User: A phenylalanine on my target, N utilization substance protein B from Chrysiogenaceae, lies against the first and second helices of an 82-residue minibinder.

Target: MPSRRSQRENALKLGYALRISRGVFDGGFLEQSAQSFEIPLSDFSRELINAALNPGSGYNDLIDSLAKNADMLTSLDRHLMLQAMGEMDMRHSPAQTIINEYIELAKLYGADNSYRFVNVVLNQYKERLA

Starting binder: MSEEERERSARINGAKLRKVEGNLNYYLRNKERFTKEQSLAKLEFYKLVARGALRKAPSLPREAYEELMRRIEEALREAERR

Co-folded model of the target and the binder:
């Protein structure tokens, strides 16, 4: 069983690729890509992918309200935050744990220093859940 | 990070880069079999896998990585024009 950290990371990469395809793929892309790279595609990763591609109605509004002066966000940074907020709504892990994990992913995949903005957004969302 | 952890990371992530190169080569030989959307998704995924691998193991040869990324980005530009 892959770690939850690994499952989040795999979901991010595969889900973002599906986002770029504009969601046209059926499940074949996920299975073929996971098999080719020996990625165990878990139920948790699938839930994260679905949540990121079908974000809650307020997620983008929160990002946009906080990013008015931070036009340097990439589409990957946005997708990452959508996945994180989706995971917070699942209530499977403590919100602070989720924030910490997605900050590390932003360091690996996001634009330089975008993890700082990710931290701001996700903490703001955590307060809405309290 | 211990030297052992660094060596393990380099081995694991070096293998990931080789898998990316293999998948890219297959894509390029077979690109007519894929729609524009399928092509973009595959190539973006390869790019993310390679980026993550290098950032987790920065001791990997950067020239080989940069050439791989150049090849992926060229393929992306070609696929976007389809």
């Amino acid at each position: 069983m892959p770690s939850r950290r690994s499952q989040r990371e795999n979901a991010l990469k595969l889900g973002y690729a599906l986002r770029i395809s504009r969601g046209v793929f059926d499940g074949g892309f996920l299975e073929q890509s996971a098999q080719s790279f020996e990625i165990p595609l878990s139920d948790f990763s699938r839930e994260l992918i679905n949540a990121a591609l079908n974000p809650g109605s307020g997620y983008n509004d929160l990002i946009d309200s906080l990013a008015k002066n931070a036009d340097m966000l990439t589409s990957l940074d946005r997708h990452l935050m959508l996945q994180a907020m989706g995971e917070m709504d699942m209530r499977h892990s403590p919100a602070q744990t989720i924030i910490n994990e997605y900050i590390e992913l932003a360091k690996l995949y996001g634009a330089d220093n975008s993890y700082r903005f990710v931290n701001v957004v996700l903490n703001q969302y955590k307060e809405r859940l309290a | 990070m211990s030297e052992e952890e660094r060596e393990r990371s380099a081995r694991i992530n070096g293998a990931k880069l080789r898998k990316v190169e293999g998948n890219l080569n297959y894509y390029l030989r077979n690109k007519e079999r894929f729609t524009k959307e399928q092509s973009l998704a595959k190539l973006e995924f390869y790019k993310l896998v390679a980026r993550g691998a290098l950032r987790k193991a920065p001791s990997l040869p950067r020239e080989a990585y940069e050439e791989l990324m150049r090849r992926i980005e060229e393929a992306l530009r070609e696929a976007e024009r389809r």

How do they meet?

Reply: Every structure and binding outcome here is a computational prediction, with no assay behind it. That phenylalanine, target F37, touches binder residues including V20, F45 and Y46. The binder's second helix supplies most of the interface, with A41, F45 and L48 in the middle and R51, R55 and K56 making polar contacts farther along. Each mutant is built on and compared with the reference, the best design so far.

User: What do E37T and A41L do together?

Reply: They are expected to reduce affinity. Binder L41 reaches target L18, but binder T37 only grazes target S21, where the glutamate rests in the reference. Binder N23 also loses its hydrogen bond to target S36. Neither edit is kept.

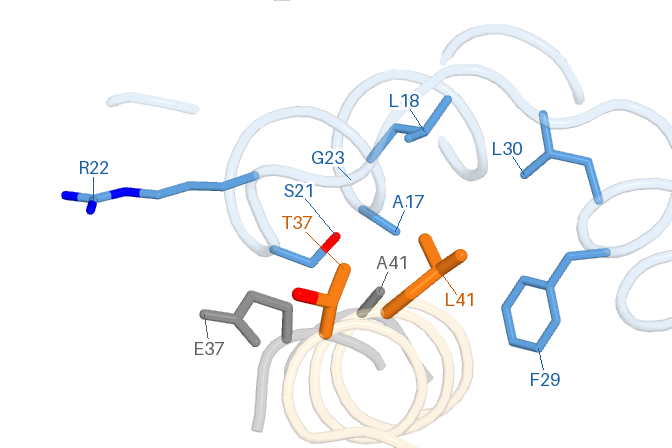
A41L and E37T near target A17, L18, S21 and F29, with old side chains gray, new ones orange and target residues blue. Here and below, any dashes link polar atoms that lie close in one sampled model; some don't hold up in repeat predictions, and the text doesn't count them.

User: And K19E with F45M?

Reply: Predicted binding is far weaker. Reversing the charge at binder position 19, in the first helix, removes a salt bridge to target E38. Binder M45 keeps target K13 and F37 but trades L14 and S33 for I39. Either edit could be responsible.

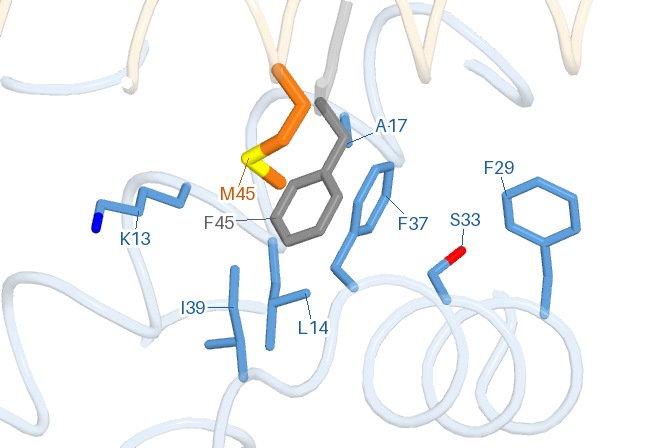
F45M among target K13, L14, S33, F37 and I39.

User: What about A41L alone?

Reply: Predicted binding is essentially unchanged. Leucine adds target L18 and F37 to alanine's contacts with A17 and F29, while binder K19 and V20 come off target F37. Gains and losses may cancel, and the starting design remains the reference.

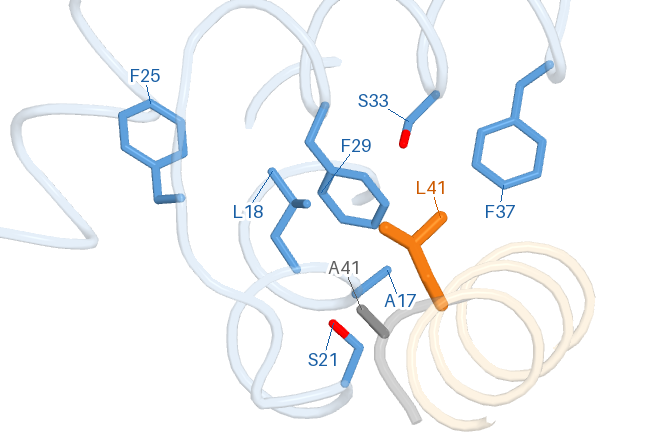
A41L beside target A17, L18, F29 and F37.

User: How about F45L with L48M?

Reply: This mutant is predicted to bind worse. Binder L45 retains the ring's partners, and M48 adds target L12 and L76 to K13, Y16 and Y109. The contacts don't explain the decline.

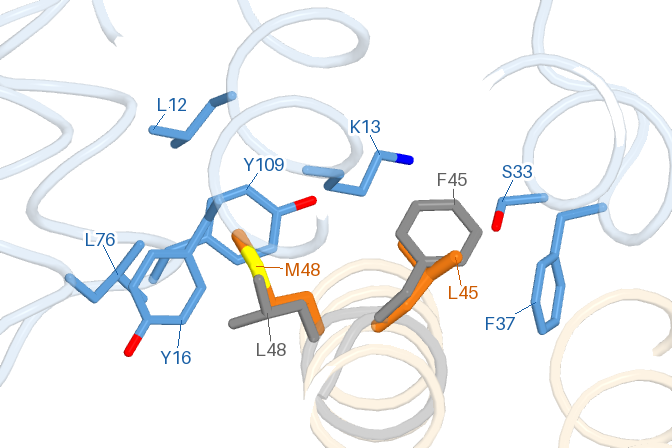
F45L and L48M with target K13, Y16, F37 and Y109.

User: And A41L with F45Y?

Reply: Predicted binding is improved, making this the reference. Binder L41 again reaches target L18, while Y45 exchanges target L14 and S33 for I39. Since A41L alone is neutral, tyrosine appears to make the difference, at least alongside leucine. Its hydroxyl may favor a different seating of the ring.

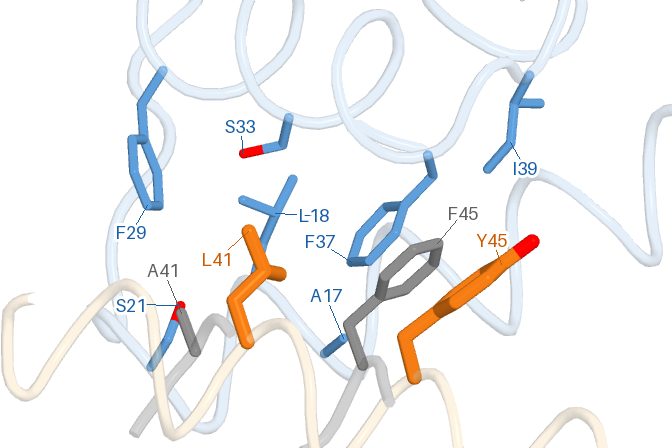
F45Y and A41L against target A17, L18, F29, F37 and I39.

User: What does L48F do?

Reply: It is computed to be strongly unfavorable. The ring keeps leucine's partners and adds target L12, but binder R51 loses its packing and backbone hydrogen bond with target Y109. The extra bulk may disturb neighboring contacts.

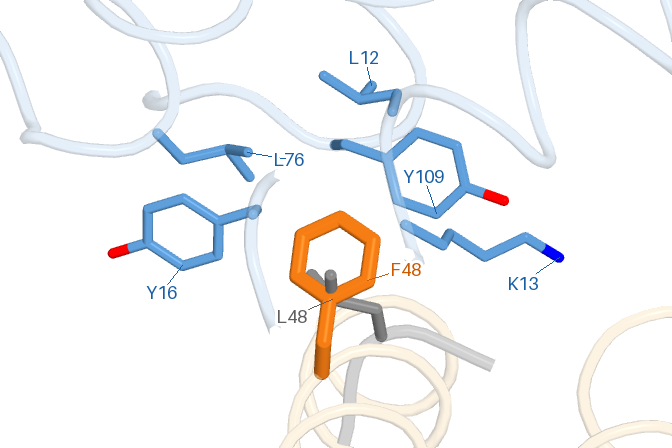
L48F amid target L12, K13, Y16, L76 and Y109.

User: What about Y45N and L48Q?

Reply: They are expected to reduce affinity sharply. No reliable bound arrangement emerges, so the new contacts are unknown. Polar amides plausibly cannot replace the packing of binder Y45 on target F37 and I39, or binder L48 on target Y16 and Y109.

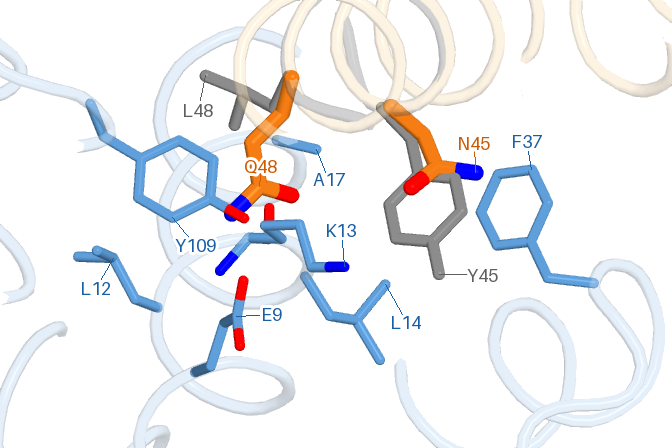
Y45N and L48Q laid onto the reference pose, near target K13, F37 and Y109.

User: And E44M with G52M?

Reply: Predicted binding is much weaker, and the binder sits differently. Its position 44 leaves target A17 and I20 for K13, L76 and Y109, retaining Y16. Binder M52 presses against target L108, which glycine only brushes. This mutant alone cannot separate the two effects.

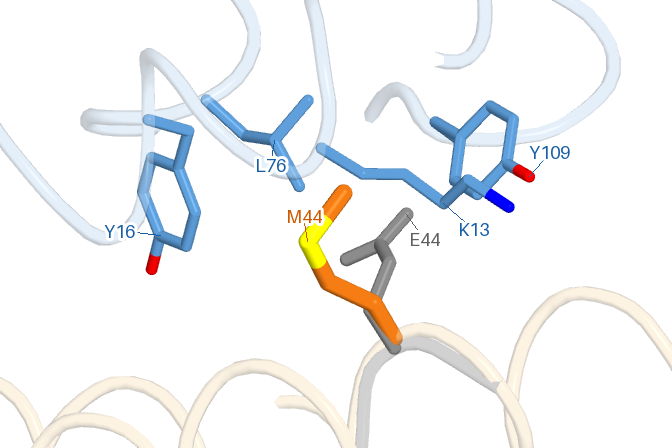
E44M near target K13, Y16, L76 and Y109, with the old binder laid onto the new pose.

User: How does E44R fare?

Reply: It is predicted to bind far worse. Arginine hydrogen-bonds to target S21 and the I20 backbone, but binder positions 44 and 48 both lose target Y16, and binder Y46 loses target F37. The new bonds apparently fail to repay the lost packing.

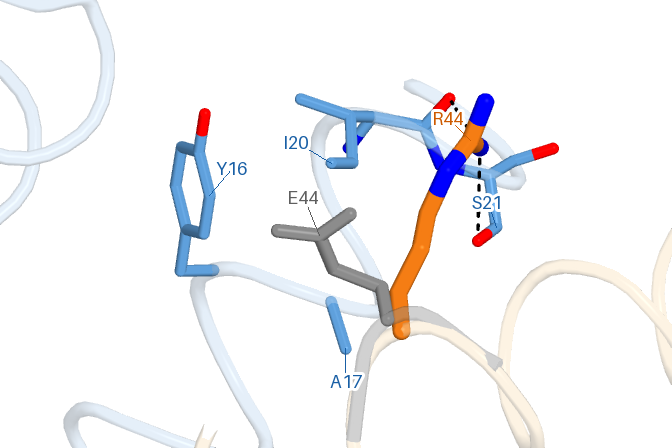
E44R beside target Y16, A17, I20 and S21.

User: And E44M alone?

Reply: It is expected to enhance affinity and joins the reference. Methionine touches the same target residues as glutamate: Y16, A17 and I20. An uncharged, flexible chain probably suits this largely nonpolar patch better. That also implicates G52M in the earlier pair, perhaps through crowding near target L108.

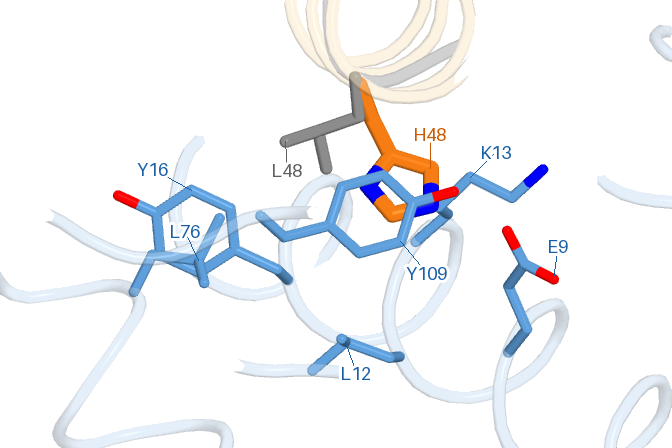
L48H, a separate edit, laid onto the pose of the design carrying A41L and F45Y, near target K13, Y16 and Y109.

User: What is the prediction for L48H with R55S, the mutant that falls between E44R and E44M alone?

Reply: Predicted binding is greatly reduced against its reference, which carries only A41L and F45Y, and the binder finds no dependable placement. Histidine puts polarity where leucine meets target Y16 and Y109, and serine is probably too short for arginine's hydrogen bonds to the target backbone at K107, L108 and G110. Neither edit is kept, whereas E44M is carried forward.

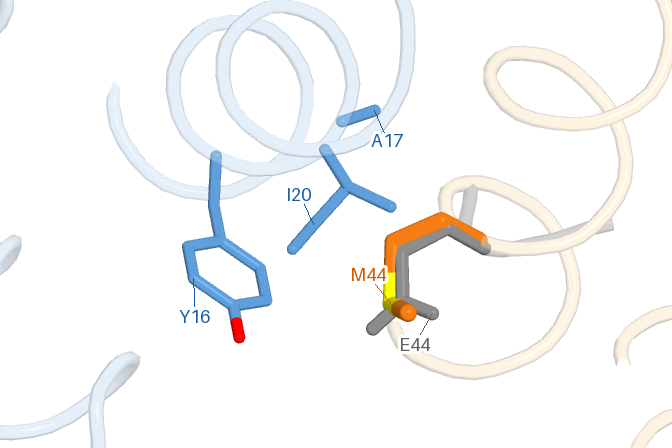
E44M against target Y16, A17 and I20.

User: What do K42A and V49T do to the reference carrying E44M?

Reply: Predicted binding is stronger, and both are kept. Binder T49 hydrogen-bonds to target K13, which valine scarcely reaches, while binder A42 preserves lysine's contact with target F37. Binder F34 and Q38 also settle onto that ring as binder L41 and Y45 leave it. A hydroxyl suits a lysine neighbor, but neither edit can be credited separately.

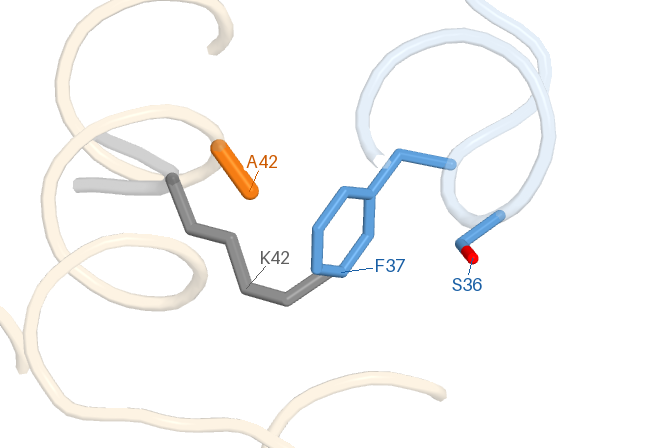
K42A next to target S36 and F37.

User: How about Y45F with L48M?

Reply: The pair is computed to be highly unfavorable, with no trustworthy bound structure. In the reference, binder Y45 hydrogen-bonds to target N10, which phenylalanine's side chain cannot do. Methionine may also fit less well than leucine against target Y16 and Y109.

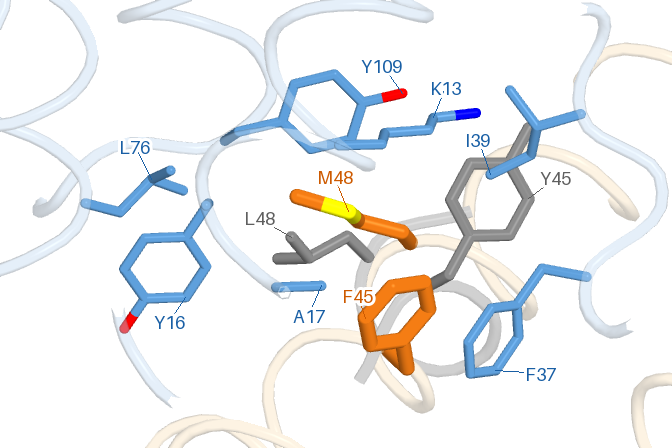
Y45F and L48M with target K13, Y16, I39 and Y109.

User: And F34N?

Reply: Predicted binding is about the same, so the reference stands. This binder loop position touches target F37 with either side chain, suggesting it needs no ring. Binder E37 gains a salt bridge to target R22 and loses target G23, without evident net benefit.

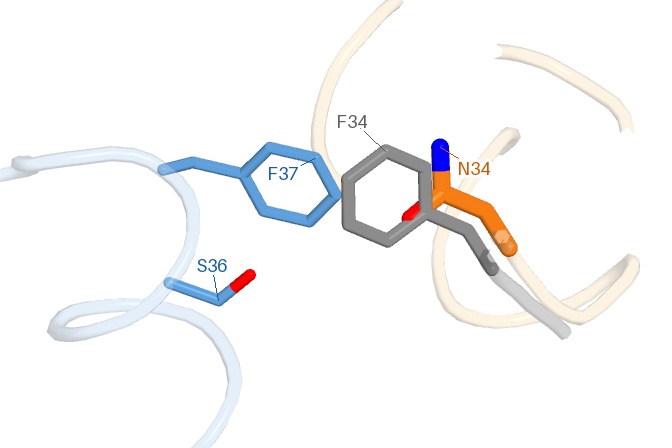
F34N near target S36 and F37.

User: What about L41R with M44F?

Reply: This mutant is predicted to bind much worse. Binder R41 hydrogen-bonds to target S33 but gives up target L14 and L18, and binder F44 loses target A17. A charge among nonpolar residues, a rigid ring replacing a flexible chain, or both could be the cause.

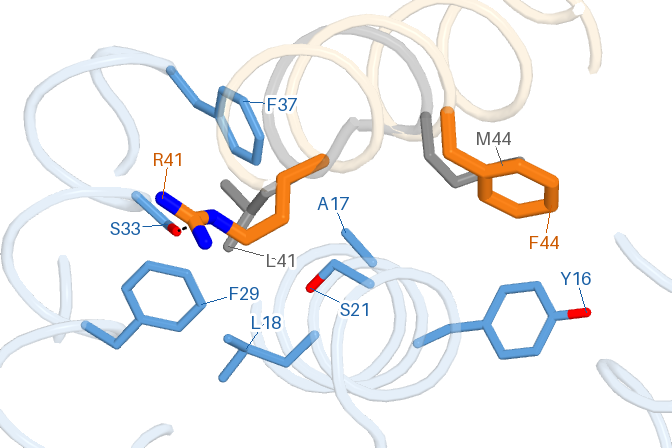
L41R and M44F among target Y16, A17, L18, F29 and S33.

User: And Y45R?

Reply: It is expected to reduce affinity greatly. The binder shifts to another pose, where R45 merely skims target F37. Tyrosine's hydrogen bond to target N10 and its packing on K13, L14 and I39 disappear. Repulsion from target K13 may contribute.

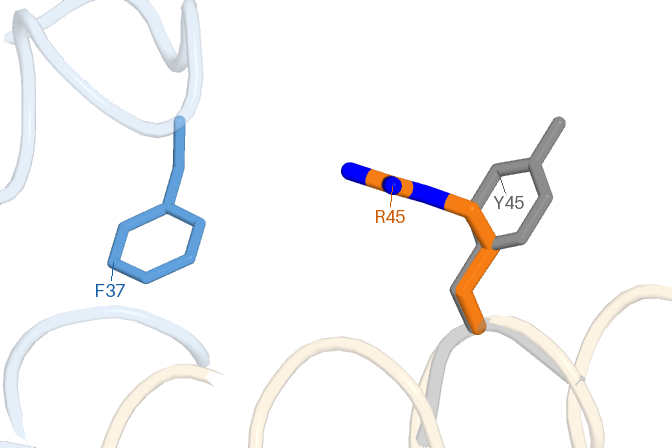
Y45R and target F37, with the old binder laid onto the new pose.

User: Which design is best overall?

Reply: The one carrying A41L, K42A, E44M, F45Y and V49T. It is predicted to bind far better than the start, with a confidently modelled interface.

Final binder: MSEEERERSARINGAKLRKVEGNLNYYLRNKERFTKEQSLLALMYYKLTARGALRKAPSLPREAYEELMRRIEEALREAERR

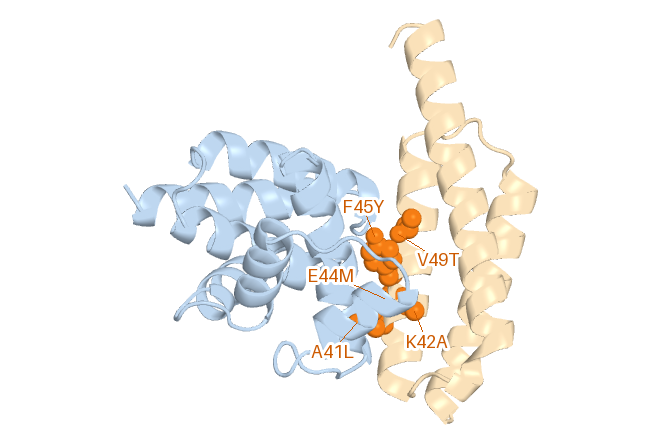
The final complex, target pale blue and binder pale orange, with side chains that differ from the start as orange spheres.

User: What does this target want from a binder?

Reply: The predictions favor a helix with a largely nonpolar middle. Binder M44 covers target Y16, A17 and I20, and binder L48 meets target K13, Y16 and Y109. Binder L41 fits against target L14, L18 and F29, though it brings no gain alone. Binder position 45 favors tyrosine, which both packs and hydrogen-bonds to target N10.

Polar contacts complete the interface: binder T49 with target K13, binder R51 and R55 with the target backbone from K107 to Y109, and binder K56 with target E9. Beside target F37, alanine suffices at binder position 42, and position 34 tolerates asparagine.

The predictions argue against arginine at binder positions 44 and 45, phenylalanine at 48, and probably bulk at 52. Arginine at 41, asparagine at 45, and methionine or polar residues at 48 also look unfavorable, though that evidence comes only from paired edits.